Biochemist: Which surface does this minibinder cover on its target, a bacterial DUF985 domain-containing protein?

Target: MTHPLIKKYNLEPHPEGGFYRQVFRSENKTTSYVHGASRPALTHIYFLLLKGQVSRFHRVLHDEVWNHYEGAPLQLFQIQKQQLWERRIGGDNNDYVEVVEAGNFQGAATMGDYSLVGCTVAPGFDFEDFSFIEELSMKEWIKVAHPDLTRFI

Starting binder: QKVTVKSDSKDVKILSAEVSGNYVVIEVEVSPSATEKEIEVTLEIELDGKKYKVETELPKQLGGGGTASVALPYDPDKNGSIQAAGVNN

Here is the predicted structure of the unmutated complex.
């Protein structure tokens, strides 16, 4: 069964999980502060997570802003080194926005039937800047220290 | 096997601490009133009658509140030592 928002916003499956549609990609260019390549000044997408789905742990080499738009609160996990933390956006506390700084691993899940968010990346998103967790040692410490998050690997 | 942890920061509350595999996993809660600076905290850990002090930094994204987990390598076969997270990354 297709969720109504997938049809409404013409969303596509994302490699990390969930569904997305790019709503903006700047024609203005900037230079990446990480690797010096040319990138759009920013990109923005709709992103939808459904019950039972995850955004798998991944990193983007540029800053990413998550904005909650609709639905249940979203759990957003971040990993830097061997520290893991969670912030929730879209709850009753008026926390609508969270930032994932460039290079942190991130993962997400909805706390209900769905969460619709906007994700902005600046300098703009490119799959050359995207990677899942590749190091076996990092996967193993997640499985040992945070077994409840194994489904995000 | 009991592990207890105290924090030297008024902004950092210990939620739980347990041994999981070869790690001591400490869950903390950061006060909503904490600033957006990196939060330096000393964790005073007692495990199996031994006491440790571990200095660590929590990410600035926890300013304004949130939860975090710190996983410290622990090897009971090597004198039961907890290794500082900043040393072992």
């Amino acid at each position: 069964m297709t969720h109504p928002l997938i049809k409404k916003y013409n969303l596509e499956p994302h490699p990390e999980g969930g569904f997305y549609r790019q709503v903006f990609r700047s024609e203005n260019k900037t230079t990446s502060y990480v690797h010096g390549a040319s990138r759009p000044a920013l990109t923005h997408i709709y992103f939808l997570l459904l019950k039972g789905q995850v955004s798998r742990f991944h990193r983007v080499l540029h800053d990413e802003v998550w904005n909650h738009y609709e639905g249940a609160p979203l759990q957003l996990f971040q990993i830097q080194k061997q520290q893991l933390w969670e912030r929730r956006i879209g709850g009753d506390n008026n926390d609508y926005v969270e930032v994932v700084e460039a290079g942190n691993f991130q993962g997400a899940a909805t706390m209900g039937d769905y969460s619709l968010v906007g994700c902005t990346v600046a300098p703009g998103f490119d799959f050359e800047d995207f990677s899942f967790i590749e190091e076996l040692s990092m996967k193993e410490w997640i499985k040992v220290a945070h077994p409840d998050l194994t489904r995000f690997i | 096997q009991k592990v207890t942890v105290k924090s030297d920061s008024k902004d950092v509350k210990i939620l739980s601490a347990e041994v999981s595999g070869n790690y001591v996993v400490i869950e903390v809660e950061v006060s909503p009133s904490a600033t957006e600076k990196e939060i330096e905290v000393t964790l005073e850990i007692e495990l199996d009658g031994k006491k440790y002090k571990v200095e660590t930094e929590l990410p600035k994204q926890l300013g304004g509140g949130g939860t975090a987990s710190v996983a410290l390598p622990y090897d009971p076969d090597k004198n039961g030592s907890i290794q500082a997270a900043g040393v072992n990354n």

Structural biologist: The modelled site spans several strands, their adjoining loops and a helix, though the starting binder can't be placed with confidence. All structures and outcomes here come from prediction, not measurement, and real binding may differ.

Biochemist: The binder's G21 is in a loop, with no reliable contacts to go on. Which way does G21F shift affinity?

Structural biologist: Downward, by prediction. The placement stays uncertain, so contacts can't explain it. The start remains the parent sequence, the one each new variant is built on and compared with.

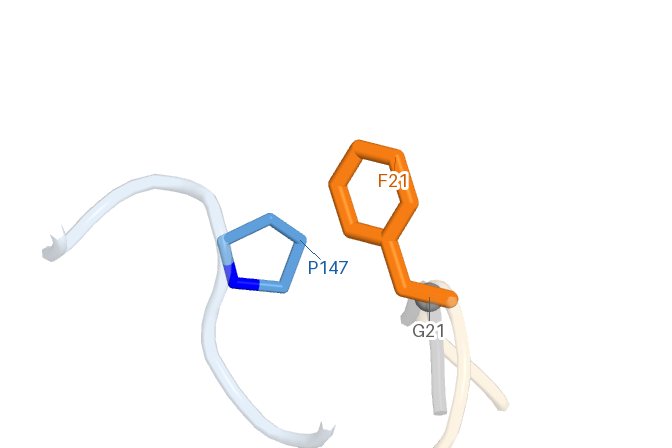
G21F near target P147, with the old binder laid onto the new pose, the old residue gray, the new orange and the target blue. Each close-up shows one of several predicted models, with close polar atoms joined by dashes; the text follows the consensus of the predictions, so the two can differ.

Biochemist: L62 is another loop residue without known partners. Is binding preserved with L62P?

Structural biologist: Preserved and improved, the model predicts. The binder now has a definite placement, with P62 against target V99. Proline may stiffen the loop in a suitable shape. L62P joins the parent sequence.

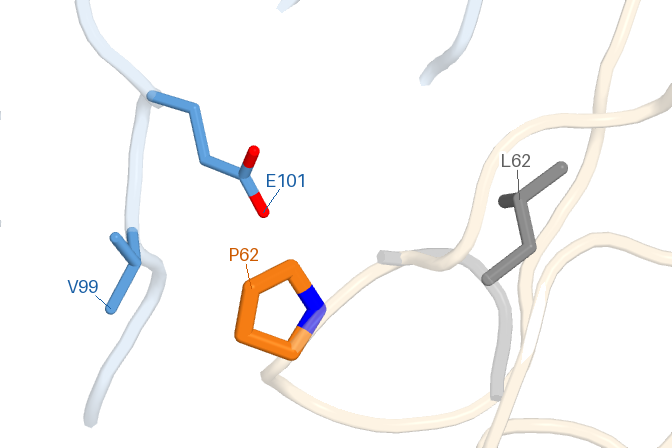
L62P beside target V99 and E101, with the old binder laid onto the new pose.

Biochemist: V70, in binder strand 6, rests against target Q83. Which binds more strongly, V70H or the parent sequence?

Structural biologist: The parent sequence is expected to. The variant can't be placed reliably, perhaps because the larger, more polar histidine fits this strand less well.

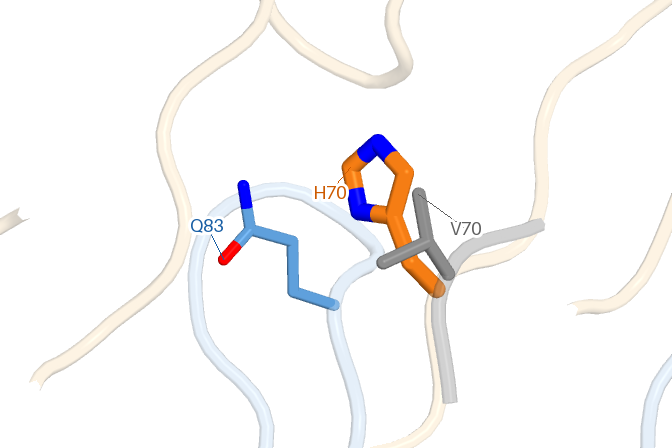
V70H with target Q83.

Biochemist: G21 now grazes V144 in the target's helix. Is G21R stronger, weaker or unchanged?

Structural biologist: A weaker predicted binder, with uncertain placement. Since phenylalanine also lost, the loop may need glycine's backbone freedom.

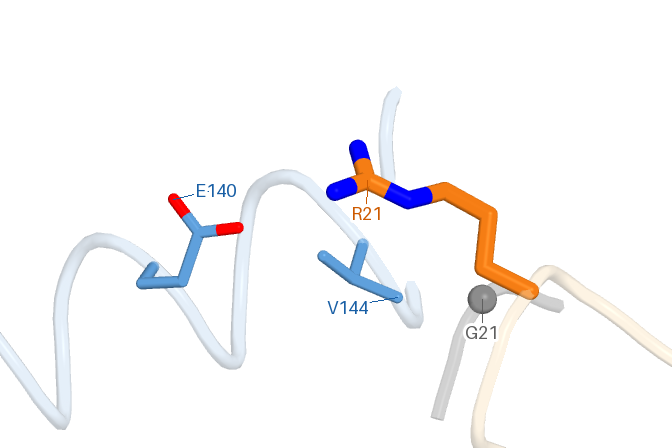
G21R with target E140 and V144.

Biochemist: S69, in strand 6, shares a backbone hydrogen bond with target L84. What does S69L do to the interaction?

Structural biologist: It loosens the predicted interaction greatly, and no dependable arrangement emerges. Leucine could make the same backbone bond, so its bulk may be keeping the strands apart.

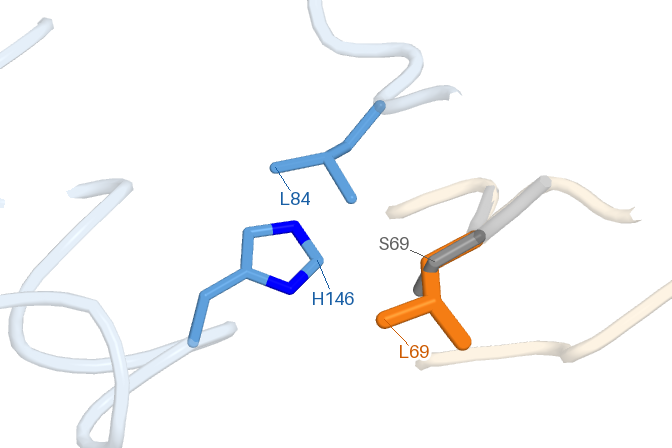
S69L with target L84 and H146.

Biochemist: The binder's loop residue G86 brushes target Q82. Where does G86D move affinity?

Structural biologist: In neither direction, as computed. Aspartate only skims target K81, and binder Q61 loses a hydrogen bond to target Q78. The position seems peripheral, and glycine stays.

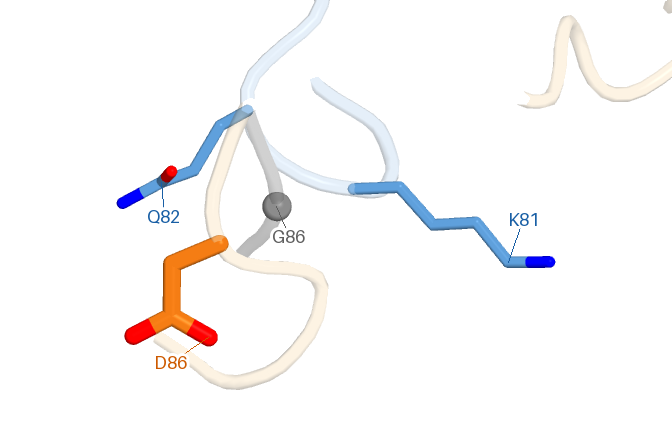
G86D with target K81 and Q82.

Biochemist: P59, in strand 5, lies against target Q80 and W85. Does binding hold up with P59L?

Structural biologist: It is predicted to improve greatly. Leucine meets target Q80, K81 and Q83, and its backbone hydrogen-bonds to Q83. Binder K60 gains contact with target W85, Q61 trades its hydrogen bond with target Q78 for packing, and binder E27 comes near target E86. Leucine offers longer reach and a backbone NH that proline lacks, and both may help. P59L is carried forward.

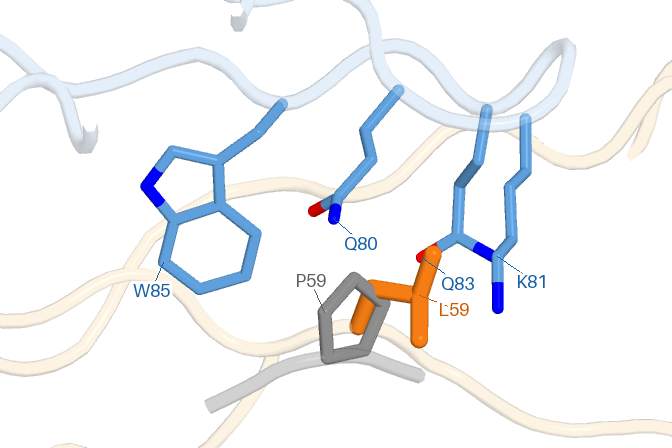
P59L with target Q80, K81, Q83 and W85.

Biochemist: K37, in a binder loop, forms a salt bridge with target E101. How does K37D rank against the parent sequence?

Structural biologist: The parent sequence binds more strongly in the model. Aspartate finds no steady partner, and among other shifts binder Q61 loses its hydrogen bond to target Q80. Reversing the charge probably turns attraction into repulsion.

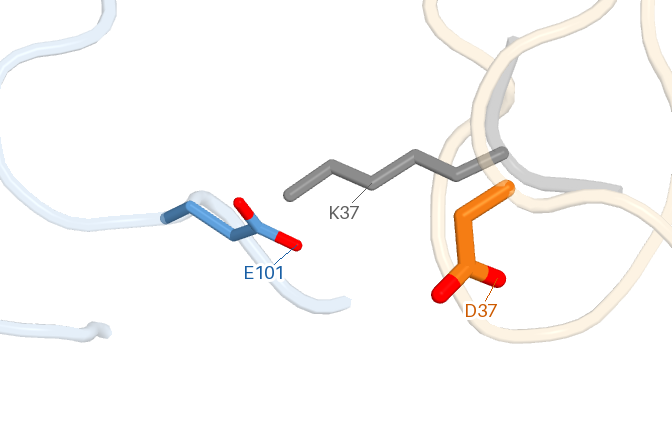
K37D with target E101.

Biochemist: L59 contacts target Q80, K81 and Q83. Would you class L59A as stronger, weaker or unchanged?

Structural biologist: Weaker, by prediction. Alanine's backbone bonds to target Q83 and W85, but it packs only against Q80, and binder V70 loses contact with Q83. Backbone bonds apparently can't replace leucine's side chain.

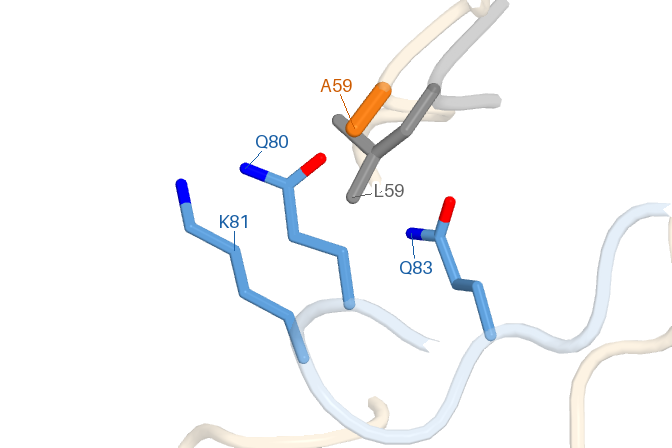
L59A with target Q80, K81 and Q83.

Biochemist: Loop residue K60 leans on target W85. How does K60R affect the interaction?

Structural biologist: It is expected to loosen it. Arginine hardly meets W85, binder L59 stops packing against target Q83, and binder G65 loses a backbone bond to target R87. The charge is the same, so shape probably matters.

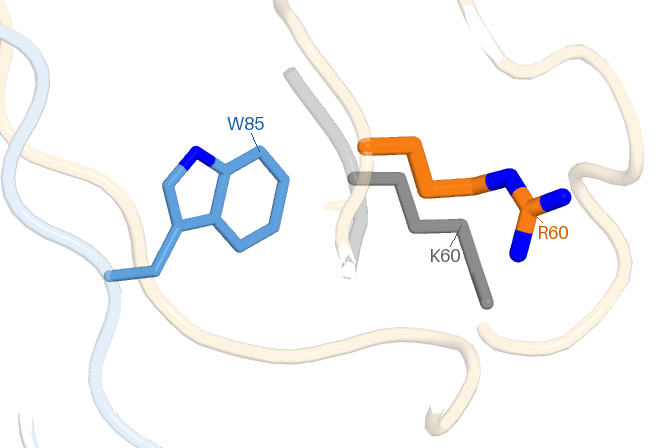
K60R with target W85.

Biochemist: Back to L59 and its target partners Q80, K81 and Q83. Which way does affinity go with L59V?

Structural biologist: Predicted affinity drops. Valine makes backbone bonds to target Q83 and W85 but loses the packing. Although it suits strands, it seems too short here, like alanine.

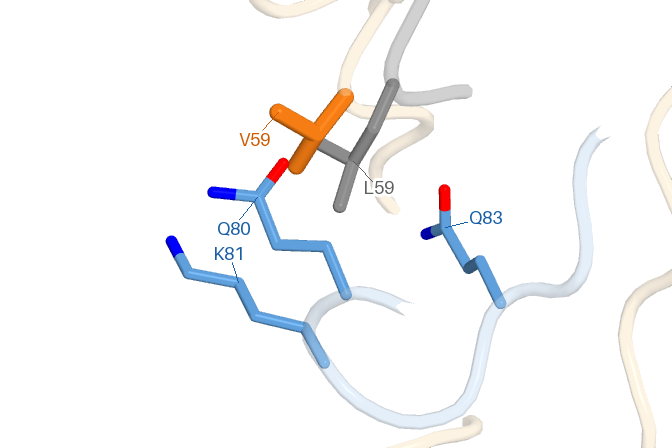
L59V with target Q80, K81 and Q83.

Biochemist: A68, in strand 6, sits against target W85. Is binding preserved in A68R?

Structural biologist: No, modelled binding is reduced. Arginine only brushes target Q83, L84 and W85. Binder E38 and E57 gain salt bridges to target K81, but binder Y23 and V30 lose their contacts with target A145 and W85, respectively. The long side chain probably shifts the binder out of a close fit.

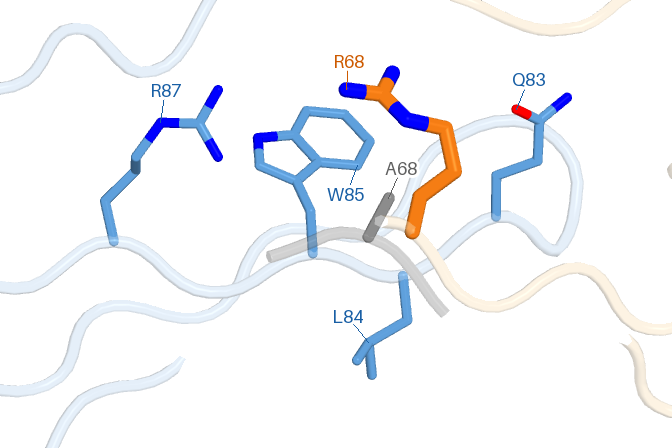
A68R with target Q83, L84, W85 and R87.

Biochemist: Y23, in strand 3, covers W141, V144 and A145 on the target's helix. Which binds better, Y23W or the parent sequence?

Structural biologist: The parent sequence, by a wide predicted margin. Tryptophan keeps target W141 and V144 but exchanges A145 for Q82. The larger ring may sit poorly on the helix, though the contacts, which include new hydrogen bonds elsewhere, don't explain so large a loss.

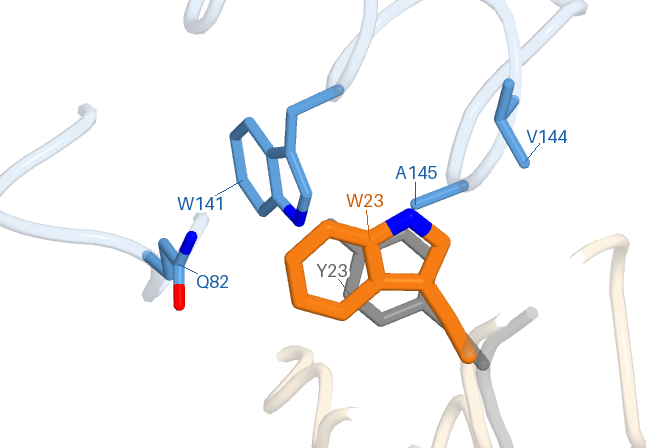
Y23W with target Q82, W141, V144 and A145.

Biochemist: Given that K60 lies on target W85, is K60F stronger, weaker or no different?

Structural biologist: It is computed to be weaker. Phenylalanine still meets W85, but binder V30 loses that contact and binder Y23 loses target A145. Taken with arginine, this suggests that lysine's slim, flexible chain fits better than a broad, flat group.

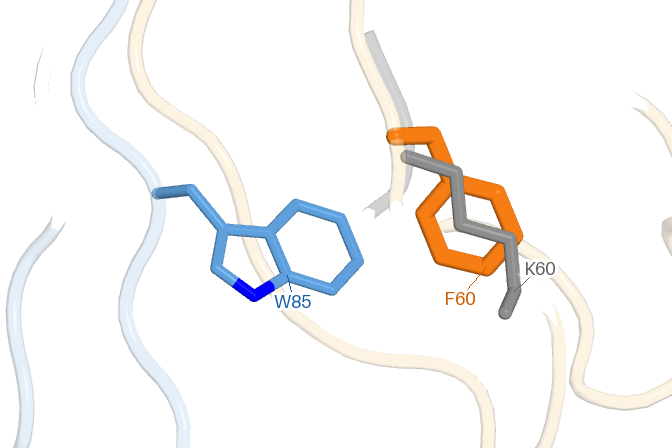
K60F with target W85.

Biochemist: P62 touches target V99 from its loop. What does P62M do?

Structural biologist: It loosens the modelled interaction. Methionine spreads over target V97, E98 and V99, but binder L59 and Q61 lose packing against target Q83 and W85, respectively. Proline's restraint on the loop may be worth more than extra contact.

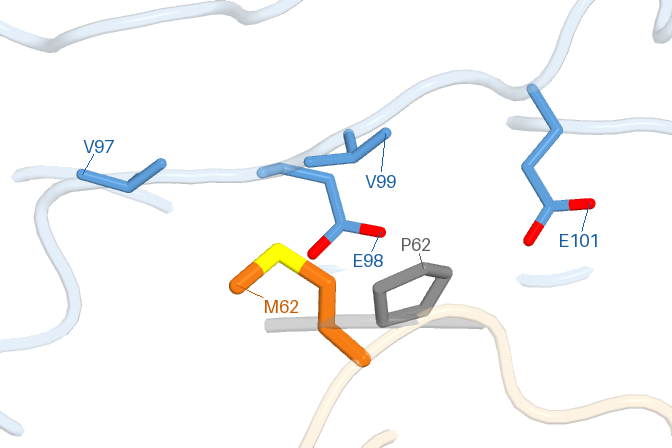
P62M with target V97, E98, V99 and E101.

Biochemist: T67, in strand 6, pairs its backbone with that of target E86. In which direction does T67I take affinity?

Structural biologist: Neither; expected affinity is about the same. Isoleucine grazes target W85, while the E86 bond and binder K60's packing against W85 disappear. The contacts don't explain why that costs so little. Threonine stays.

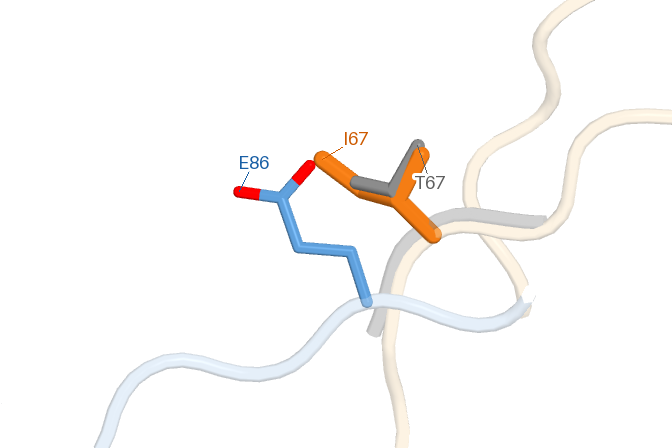
T67I with target E86.

Biochemist: E27, in strand 3, lies near target E86, another acid. Is binding maintained with E27K?

Structural biologist: Maintained and improved, by prediction. Lysine has no steady target partner, so the gain probably comes from relieving repulsion. E27K enters the parent sequence.

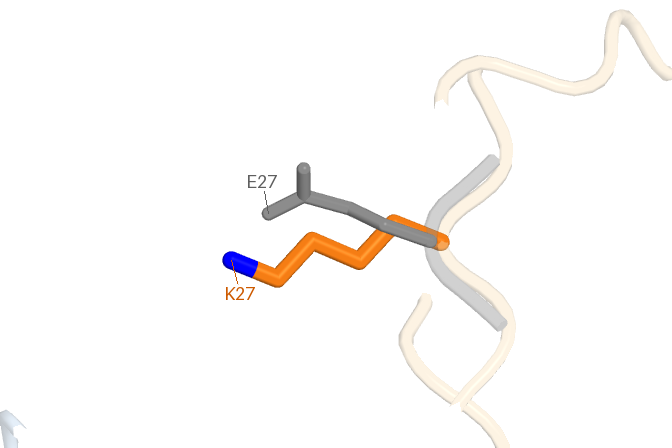
E27K, with no target residue close enough to be drawn.

Biochemist: L58, in strand 5, makes glancing contact with target Q83. How does L58I rank against the parent sequence?

Structural biologist: The variant is predicted to bind more strongly, and the mutation is kept. Isoleucine touches Q83 just as lightly, so the contacts give no explanation. Its branching near the backbone may steady the strand.

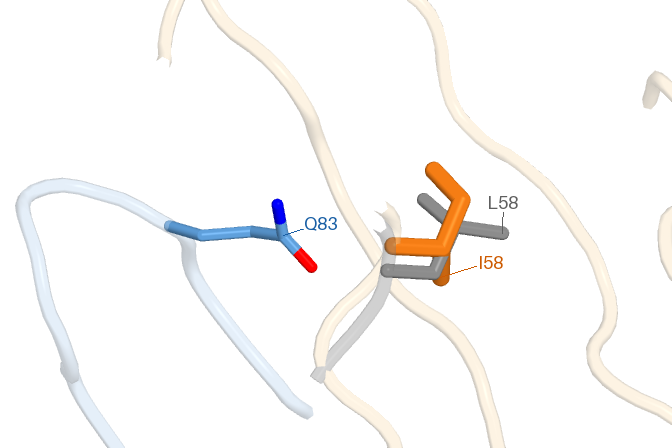
L58I with target Q83.

Biochemist: Which design ranks highest overall?

Structural biologist: The one carrying E27K/L58I/P59L/L62P. It ranks far above the start, with a confidently predicted interface.

Its sequence is: QKVTVKSDSKDVKILSAEVSGNYVVIKVEVSPSATEKEIEVTLEIELDGKKYKVETEILKQPGGGGTASVALPYDPDKNGSIQAAGVNN

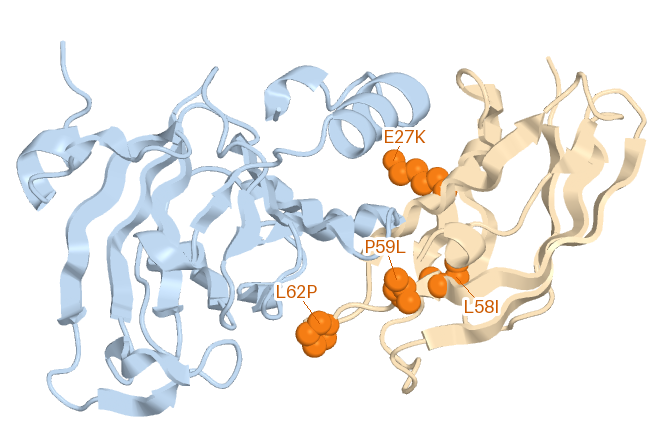
The whole final complex, with the target pale blue, the binder pale orange and the side chains that differ from the start as orange spheres.

Biochemist: So what does this target want from a binder?

Structural biologist: The predictions favor backbone pairing along the target's strand, with binder T67 and S69 bonding to target E86 and L84, and the backbones of binder E57 and L59 to target Q83. Compact side chains suit the binder's pairing strand: alanine at 68, serine at 69 and valine at 70. Leucine at 59 supplies reach, with isoleucine beside it at 58. Binder V30, K60, Q61 and A68 gather around target W85, while proline at 62 rests on target V99 and E101. Tyrosine at 23 covers the target's helix, and lysine at 37 complements target E101.

They disfavor acids at binder positions 27 and 37, near the target's glutamates, and proline or short side chains at 59. They also argue against replacing G21, K60 or P62, or enlarging positions 23 and 68 through 70, even when the larger residue brings new contacts.